# Mutating an antibody Fv against a Nocardia DUF6968 protein

The target is a DUF6968 domain-containing protein from Nocardia, or possibly one domain of it: MPITWELGEPIAVRTLHRGEEAVTVEIGRPRPYMESEDFFCPFRIKGTELLDEGYTVGVDSVQALTLTLARIGDVLAASGDGYTYLGGEDLGFPRSSG

The starting Fv, numbered sequentially along its heavy (H:) and light (L:) chains, is: VH: QVQLVQSGAEVKKPGSSVKVSCKASGGSFSIGALSWVRQAPGQGLEWMGWINSNKGKTNYAQKFQGRVIITADESSNTAYMELNSLKSEDTAVYYCAKMNFYFDSSGGGFYFSYRNIWGQGTMVTVSS VL: DIVLTQTPLSLPVSLGDQASISCRSSQSLLDEFGNTFLHWYLQKPGQSPKLLIYKVSNRFSGVPDRFSGSGSGTDFTLKISRVEAEDLGVYFCSQVSVGYPPTFGAGTKLELK

The two are predicted to dock like this:
Amino acid sequence: MPITWELGEPIAVRTLHRGEEAVTVEIGRPRPYMESEDFFCPFRIKGTELLDEGYTVGVDSVQALTLTLARIGDVLAASGDGYTYLGGEDLGFPRSSG
Amino acid sequence: QVQLVQSGAEVKKPGSSVKVSCKASGGSFSIGALSWVRQAPGQGLEWMGWINSNKGKTNYAQKFQGRVIITADESSNTAYMELNSLKSEDTAVYYCAKMNFYFDSSGGGFYFSYRNIWGQGTMVTVSS
Amino acid sequence: DIVLTQTPLSLPVSLGDQASISCRSSQSLLDEFGNTFLHWYLQKPGQSPKLLIYKVSNRFSGVPDRFSGSGSGTDFTLKISRVEAEDLGVYFCSQVSVGYPPTFGAGTKLELK
């Protein structure tokens, strides 16, 4: 079966806001990537509608998860949407080092 | 909601340059990432390039490489597209748009943004 | 670059007609996870493009159910079951693929006979 990318049941969820709209960040379980020893970790960001989705690849499930958390931070910043978490501007995601 | 407001129409001579601005407003904390797309009269859409102002990275379509410069000023929430060495075939409406996507050349992976936010367009006419 | 070829370039219709617009890509748009980022936009005169359909067949928020998208691989279709006056304008397909710049079809003008 060629279709293997599904978020599945999220392993972690965070609710953000942009103004009054609730925006949910969902993180999927890291899973084996293709026919390699690498892993991918999917994510999805949705409000009233789907806003962003993607994945990152790491050498193991821990690295894939860590890289996806940083990717989420970068994607939220790149959006320019003015997200808040618990009323503050710190969304609590890491950012990629560069 | 983020709104994209562009600078006004321009008339330019061949060989000159144009710089179109695109200001993000309506609750945005930064310009973030966005694309520039143009449309010649009676023709289709043409992607010119993209900037991620948070990472200081740009990516240009090969056709425009060397003639286009895309920048952003986060302090004013404004992005700019400059097109140099103008020719009559550059006559078009120029749009800034949130059509974000990102290639991670260093680590692999992919993401896609489903936003549908376009500036109102800026007509640039190149004539002698 | 991935080339998108739209047919027809002009589609004259009467209100109430069914309309069908084709988009063919120069290579498969199916990614390794089974996604296809093929989208449809409508541009009305004097307006910026508006997203209608994303990922082949998903209607964007507020788009009437008379619009439907289908296809796979290299061949894609946008259908309008009963054309209304507000549907007139130029329709573009577009694609986003890893390793390639985004591209658009040349457009199909939906106009009254």
């Amino acid at each position: 079966m060629p279709i293997t990318w599904e978020l599945g049941e999220p392993i972690a969820v965070r609710t953000l806001h942009r103004g009054e709209e609730a925006v949910t960040v969902e993180i999927g379980r890291p899973r084996p990537y293709m026919e390699s020893e690498d892993f991918f970790c999917p994510f999805r960001i949705k409000g009233t509608e789907l806003l962003d989705e993607g994945y990152t690849v790491g050498v193991d499930s821990v690295q894939a998860l860590t890289l996806t958390l940083a990717r989420i931070g970068d994607v939220l910043a790149a959006s320019g949407d003015g997200y808040t978490y618990l009323g503050g501007e710190d969304l609590g995601f890491p950012r990629s080092s560069g | 909601q983020v709104q994209l407001v562009q600078s006004g129409a321009e008339v330019k001579k061949p060989g000159s340059s144009v710089k179109v601005s695109c200001k993000a407003s309506g609750g945005s904390f930064s310009i973030g990432a966005l694309s520039w797309v143009r449309q010649a009269p009676g023709q289709g859409l043409e992607w010119m390039g993209w900037i991620n102002s948070n990472k200081g990275k740009t990516n240009y379509a090969q056709k425009f490489q060397g003639r286009v410069i895309i920048t952003a000023d986060e302090s004013s929430n404004t992005a700019y597209m400059e097109l140099n060495s103008l020719k009559s075939e550059d006559t078009a409406v120029y749009y800034c748009a949130k059509m974000n996507f990102y290639f991670d050349s260093s680590g692999g992976g992919f993401y896609f943004s489903y936003r549908n936010i376009w500036g109102q367009g800026t007509m640039v006419t190149v004539s002698s | 670059d991935i080339v998108l070829t739209q047919t027809p370039l002009s589609l004259p219709v009467s209100l109430g007609d069914q309309a069908s617009i084709s988009c063919r890509s120069s290579q498969s748009l199916l990614d390794e996870f089974g996604n296809t980022f093929l989208h449809w936009y409508l541009q009305k005169p004097g307006q910026s493009p508006k997203l209608l359909i994303y990922k082949v067949s998903n209607r964007f928020s507020g788009v009437p159910d008379r619009f439907s998208g289908s296809g796979s691989g290299t061949d894609f279709t946008l259908k309008i079951s009963r054309v209304e006056a507000e549907d007139l304008g130029v329709y573009f397909c577009s694609q986003v693929s890893v390793g390639y710049p985004p591209t658009f079809g040349a457009g199909t003008k939906l106009e009254l006979k």

Nothing here has been measured: every structure and every effect on binding is a computer prediction.

## H:A33Y/H:K98L

H:A33 in CDR-H1 makes a backbone hydrogen bond with target A78, and H:K98 in CDR-H3 bonds to the backbone of target S79. What happens with tyrosine and leucine in their places?

Prediction: Modelled affinity is about the same, and the starting design stays. Neither new residue holds a steady contact, but L:S61 gains a hydrogen bond to target E49, which may offset the losses.

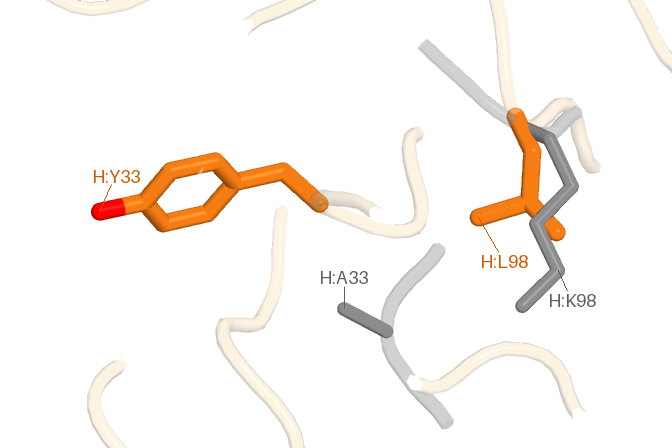
H:A33Y/H:K98L, with the old binder laid onto the new pose, old side chains in gray and new in orange; target residues, blue elsewhere, are too distant to be drawn. These views use one predicted model apiece and draw its polar contacts as dashes; some don't hold up in repeat predictions, and the text doesn't count them.

## H:K98H/L:F33Y

L:F33 in CDR-L1 packs against target W5, Y33, F40 and Y55. How does adding a hydroxyl to it work alongside histidine at H:K98, the partner of target S79?

Prediction: The modelled interaction gets much weaker. H:H98 has no stable partner, and L:Y33 keeps only target Y33 and Y55. Since the previous mutant tolerates losing the lysine's bond, a poorer fit in this aromatic cluster is a plausible cause, though neither mutation is tested alone.

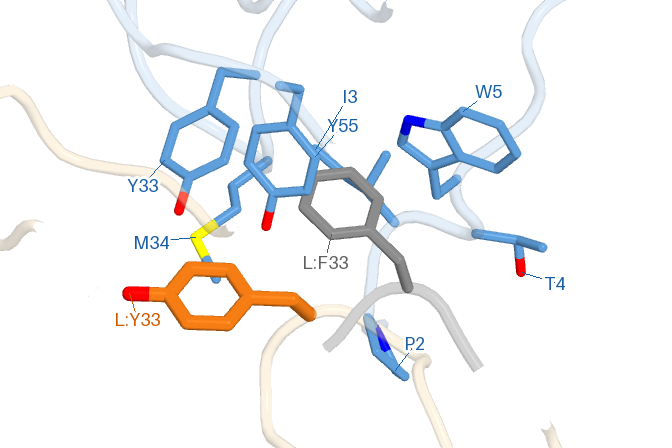
L:F33Y beside target W5, Y33, M34 and Y55.

## H:R115Y

H:R115 in CDR-H3 forms salt bridges with target D52 and D81, bonds to Y83 and rests against S79, close to the like-charged R18. What does tyrosine do here?

Prediction: Predicted affinity is far lower, and the binder cannot be placed reliably, so its new contacts are unknown. A neutral ring cannot pair with two carboxylates as arginine does, which probably explains the loss.

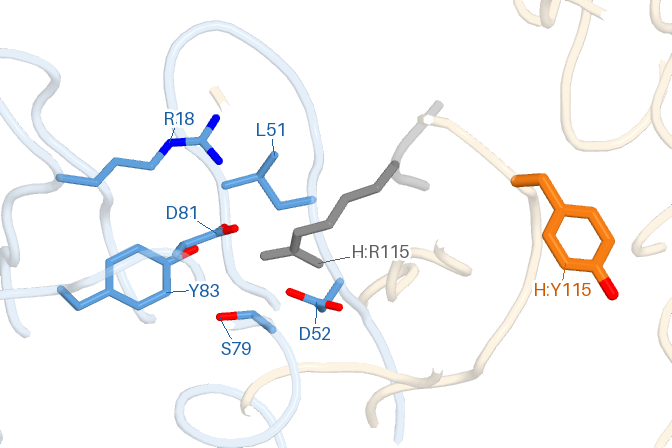
H:R115Y laid onto the earlier design's pose, near target R18, D52, D81 and Y83.

## H:Y102N/H:F110L

In CDR-H3, H:Y102 has no lasting target contact, while H:F110 lies against target Y55 and pairs with its backbone. What follows when both rings give way to smaller side chains?

Prediction: The modelled interaction gets stronger, making this the best design so far. H:L110 keeps both links to target Y55 and adds W5, while L:F33 gains target I3 and T4. Leucine may fit this crowded patch more easily. H:N102 makes no steady contact, but could contribute through the loop's shape.

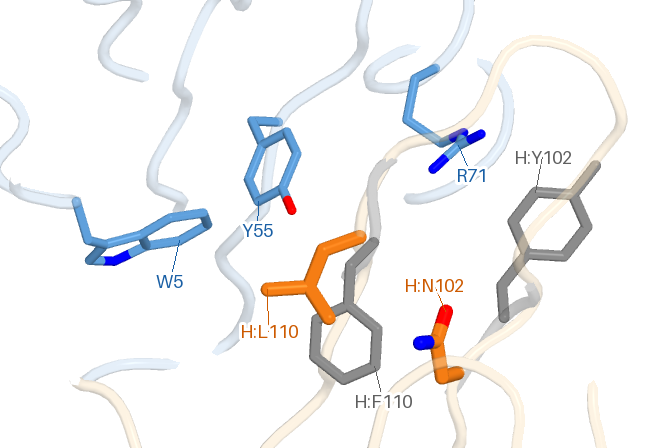
H:F110L/H:Y102N with target W5, Y55 and R71.

## H:A33N/H:Y111T

H:A33 bonds to the backbone of target A78. H:Y111 now hydrogen-bonds to target D52 and packs against D52 and V75. How do asparagine and threonine compare?

Prediction: Predicted affinity is higher, and both mutations are carried forward. H:N33 keeps the backbone bond and also nestles against target A78. H:T111 retains V75 and bonds to R71, its methyl and hydroxyl apparently suiting this partly nonpolar, partly charged helix face. H:F29 gains target D81, though H:L110 loses W5 and H:R115 loses Y83. Either mutation could drive the gain.

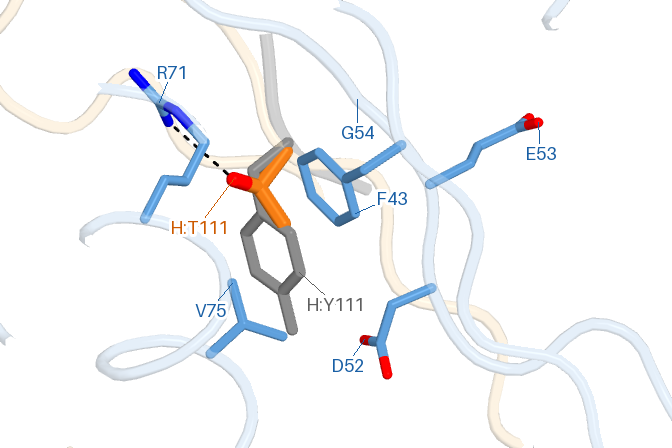
H:Y111T among target D52, R71 and V75.

## H:T111M/L:E32L

H:T111 touches target R71 and V75, and L:E32 in CDR-L1 leans on target M34. What if both become hydrophobic?

Prediction: Modelled affinity is much lower, with no trustworthy binding pose to inspect. Methionine lacks the hydroxyl that could bond to target R71, and leucine removes a charge, but the cause remains uncertain.

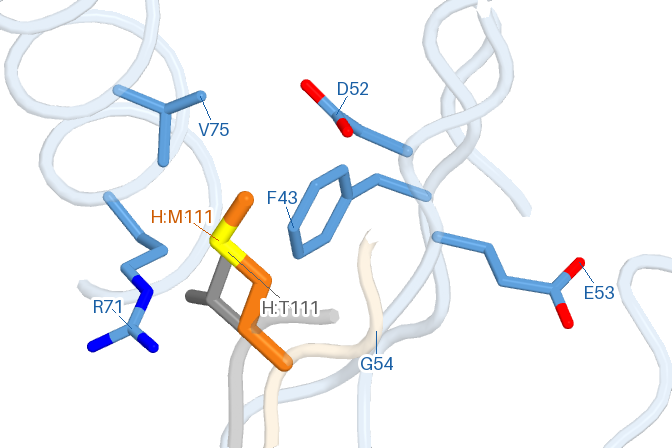
H:T111M with target D52, R71 and V75.

## H:G109Y/L:S57Y

H:G109 only grazes target Y55, T56 and R71, and L:S57 in CDR-L2 has no regular partner. What do two tyrosines bring?

Prediction: The modelled interaction becomes far weaker. H:Y109 packs against target T56 and R71, while L:Y57 finds no steady contact. Elsewhere H:N33 loses its packing with target A78, and H:Y114 with L50. Replacing glycine may shift the loop enough to outweigh the added contacts.

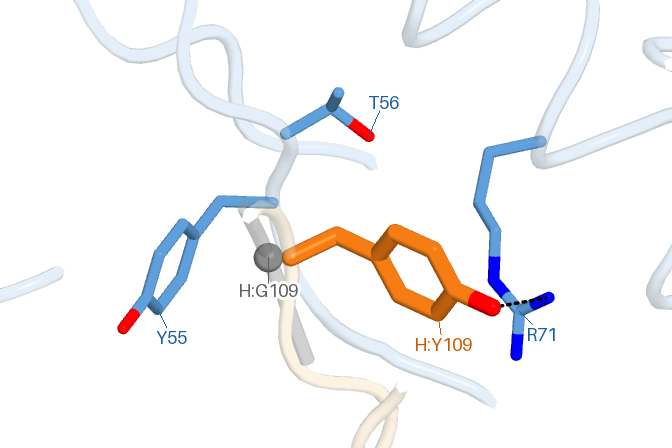
H:G109Y next to target Y55, T56 and R71.

## H:N33K

H:N33 both packs against target A78 and bonds to its backbone. How does lysine fare at this helix end?

Prediction: Predicted affinity is much lower. H:K33 makes no lasting contact, and H:F29 loses target D81. The long, charged chain may unsettle CDR-H1. Tyrosine also lost target A78 in an earlier double mutant with no net cost, so that contact alone may not explain the drop.

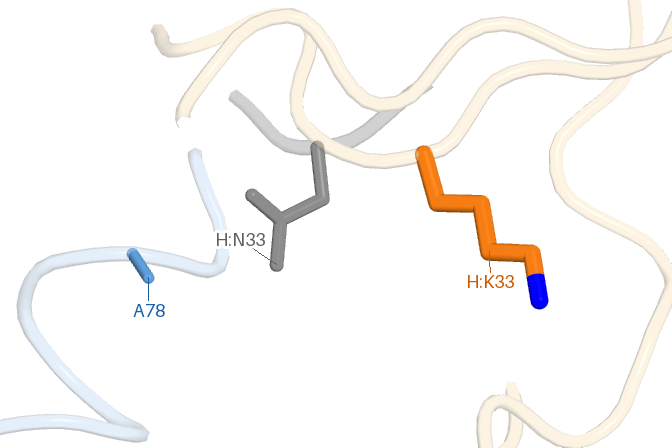
H:N33K and target A78.

## H:S113Y/L:G34T

H:S113 hydrogen-bonds to target D52, and L:G34 in CDR-L1 just brushes target P2. What is the effect of enlarging both?

Prediction: The result is a much weaker modelled interaction. H:Y113 lies against target D52 without the hydrogen bond, and L:T34 only skims I3 and T4. H:R115 loses its hold on target L51. The ring may crowd a site suited to a small donor, though the threonine could share the blame.

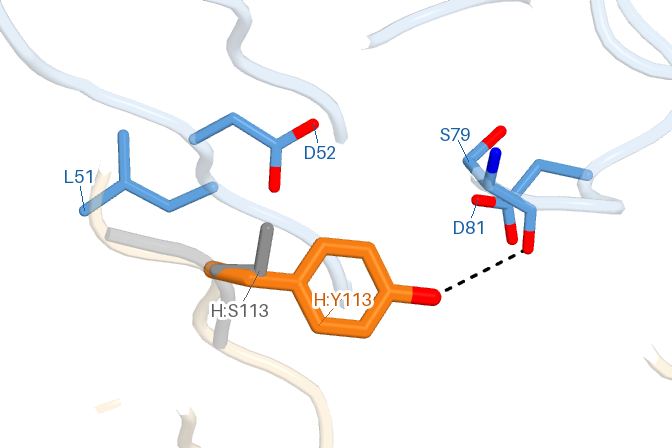
H:S113Y near target L51, D52, S79 and D81.

## H:K55F/H:T111Y

H:K55 in CDR-H2 has no steady contact in the best design so far, whereas H:T111 engages target R71 and V75. What comes of phenylalanine at the first and a return to tyrosine at the second?

Prediction: Predicted affinity is far lower. H:F55 hardly reaches target R95 and S97. H:Y111 keeps target V75 but not the R71 bond, and H:N33 stops packing against A78. This fits a preference for threonine at H:111 without isolating it.

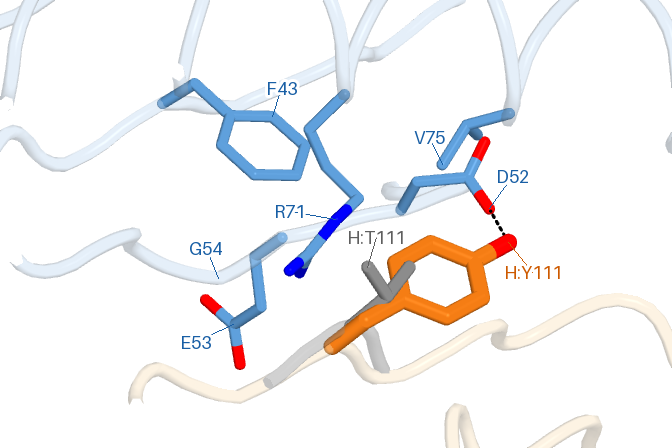
H:T111Y facing target D52, R71 and V75.

## H:L110Y/H:F112H

H:L110 and H:F112 pair with the backbones of target Y55 and E53 respectively, and each packs against its partner. How do more polar rings behave along this strand?

Prediction: The modelled interaction gets weaker. Both backbone bonds survive and H:Y110 still lies against target Y55, but H:H112 no longer packs against E53. Reduced side-chain packing is a possible reason, with neither mutation singled out.

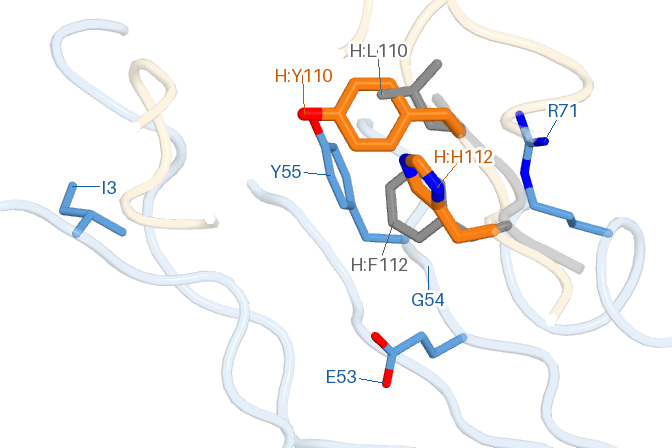
H:L110Y/H:F112H along target E53, G54 and Y55.

## H:G109N/H:S113V

H:G109 sits lightly by target Y55, T56 and R71, and H:S113 bonds to target D52. What about the more modest enlargements to asparagine and valine?

Prediction: Modelled affinity ends up much lower. H:N109 gains packing with target T56 and a bond to the V57 backbone, but H:V113 can only rest against D52, having no hydroxyl. CDR-H1 also loses contacts with target A78 and D81, suggesting that the whole binder sits differently.

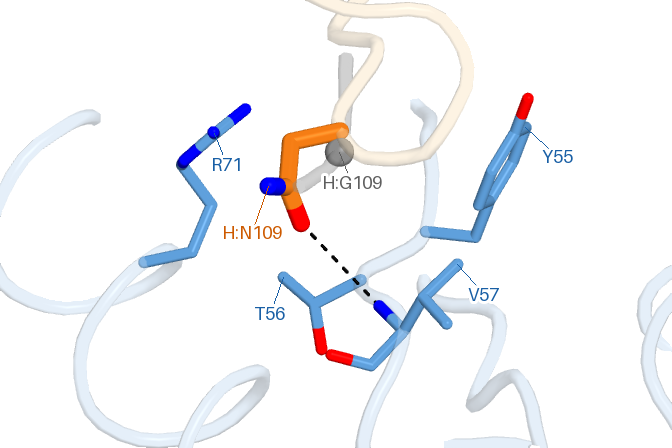
H:G109N beside target T56, V57 and R71.

## H:G32S/L:E32I

H:G32 in CDR-H1 is in faint contact with target A78, S79 and G80, and L:E32 packs against target M34. What changes with serine and isoleucine?

Prediction: The modelled interaction is far weaker. L:I32 keeps target M34, but H:S32 has no stable contact, H:N33 loses A78 and H:F29 loses D81. CDR-H1 may need glycine to approach the helix end, although an effect of the isoleucine cannot be excluded.

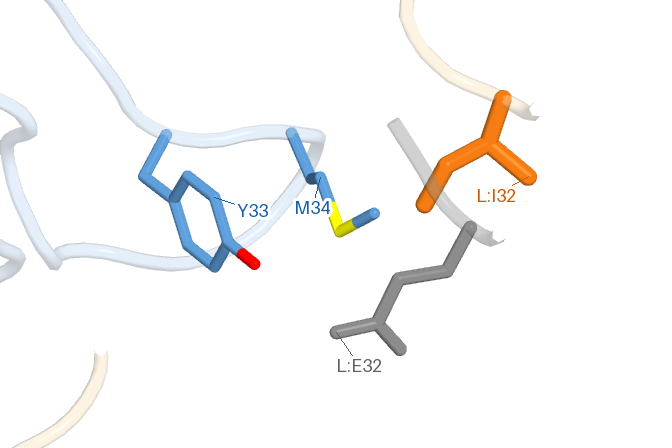
L:E32I with target Y33 and M34.

## H:F29Y/H:G109L

H:F29 in CDR-H1 rests on target D81, while H:G109 scarcely meets target Y55, T56 and R71. How do tyrosine and leucine perform?

Prediction: Predicted affinity is again much lower. H:Y29 adds target R18, and H:L109 packs against T56 and R71, but H:Y114 loses L50, H:R115 its packing with L51, and L:E32 its packing with M34. Every replacement of H:G109 accompanies a large drop, hinting that the loop needs glycine, though each comes with a second mutation.

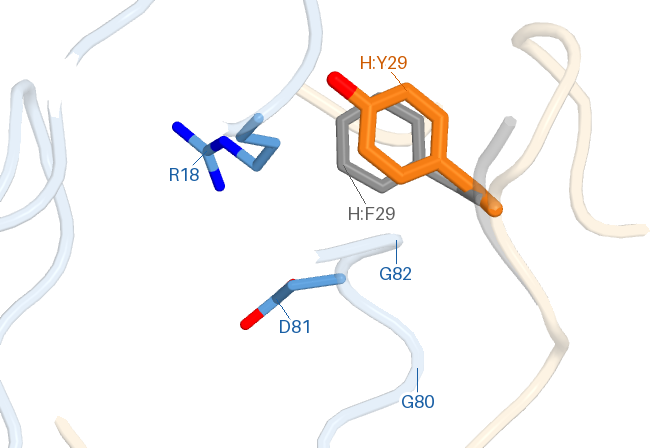
H:F29Y near target R18 and D81.

## L:F60Y

L:F60 in CDR-L2 packs against target E49. What difference does a hydroxyl make here?

Prediction: The modelled interaction gets stronger, and this becomes the best design so far. L:Y60 keeps the packing, and the backbone of L:S61 gains a hydrogen bond to target E49, while H:Y114 loses some contact with L51. The more polar ring may settle better beside this acidic loop, though it shows no hydrogen bond of its own to the target.

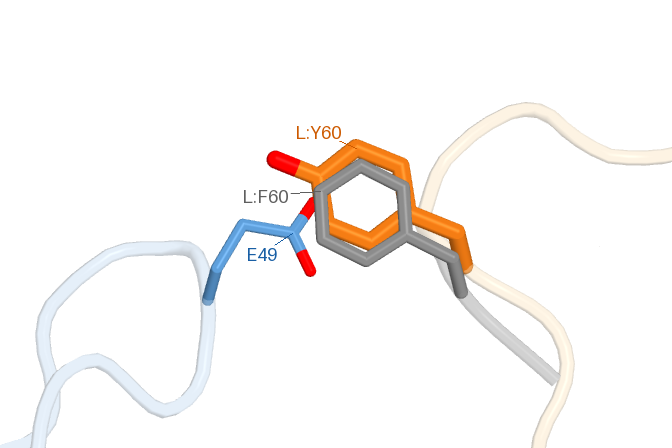
L:F60Y against target E49.

## H:G108H

H:G108 in CDR-H3 pairs with the backbone of target V57. What does a histidine side chain do there?

Prediction: Predicted affinity is essentially unchanged, so glycine stays. The backbone bond persists, probably because it needs no particular side chain. H:Y114 regains packing with target L51, while H:S105 loses a bond to R71.

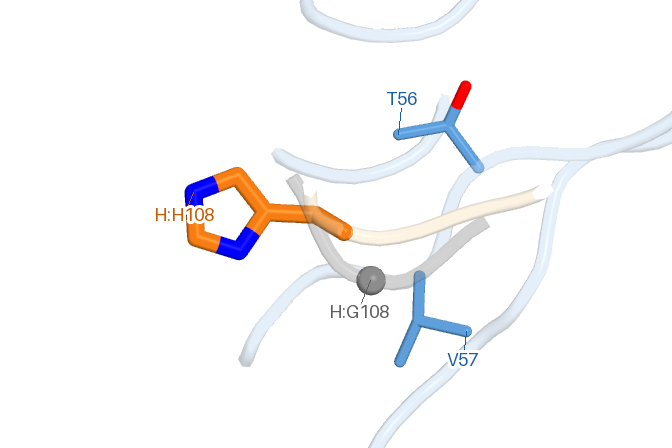
H:G108H alongside target T56 and V57.

## What this target wants from a binder

The best design overall carries H:A33N/H:Y102N/H:F110L/H:Y111T/L:F60Y. Its interface is confidently modelled, and its predicted affinity is far higher than at the start.

Final sequence: VH: QVQLVQSGAEVKKPGSSVKVSCKASGGSFSIGNLSWVRQAPGQGLEWMGWINSNKGKTNYAQKFQGRVIITADESSNTAYMELNSLKSEDTAVYYCAKMNFNFDSSGGGLTFSYRNIWGQGTMVTVSS VL: DIVLTQTPLSLPVSLGDQASISCRSSQSLLDEFGNTFLHWYLQKPGQSPKLLIYKVSNRYSGVPDRFSGSGSGTDFTLKISRVEAEDLGVYFCSQVSVGYPPTFGAGTKLELK

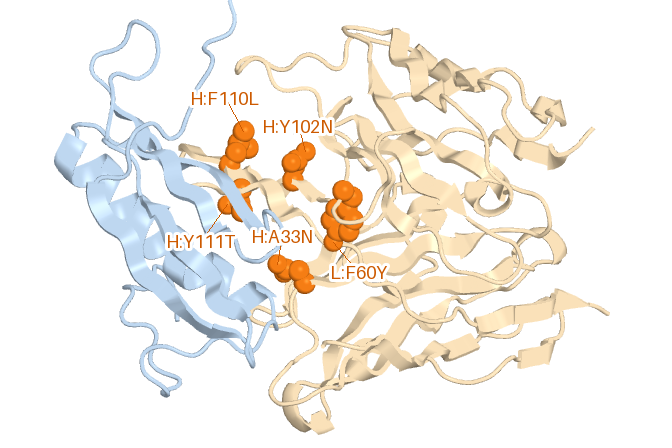
The final complex, with the target in pale blue, the binder in pale orange and side chains that differ from the start as orange spheres.

The predictions favor a CDR-H3 that runs along the target's strand, with H:G108, H:L110, H:F112 and H:Y114 pairing with the backbones of target V57, Y55, E53 and L51. Nonpolar side chains at H:110 and H:112 supply packing, while small hydroxyl residues at H:111 and H:113 bond to target R71 and D52. Arginine at H:115, bridging target D52 and D81, is the clearest charge preference.

Around this core, the models favor asparagine over lysine at H:33 beside target A78, phenylalanine at L:33 among the target's aromatic residues, and tyrosine at L:60 by target E49. L:K55 supplies a salt bridge to target E53.

The predictions argue most directly against tyrosine at H:115 and lysine at H:33. On the less certain evidence of double mutants, they also discourage replacing H:G32 or H:G109, enlarging H:T111 or H:S113, and making L:E32 hydrophobic. Filling an apparent gap often comes with lost contacts elsewhere on this interface.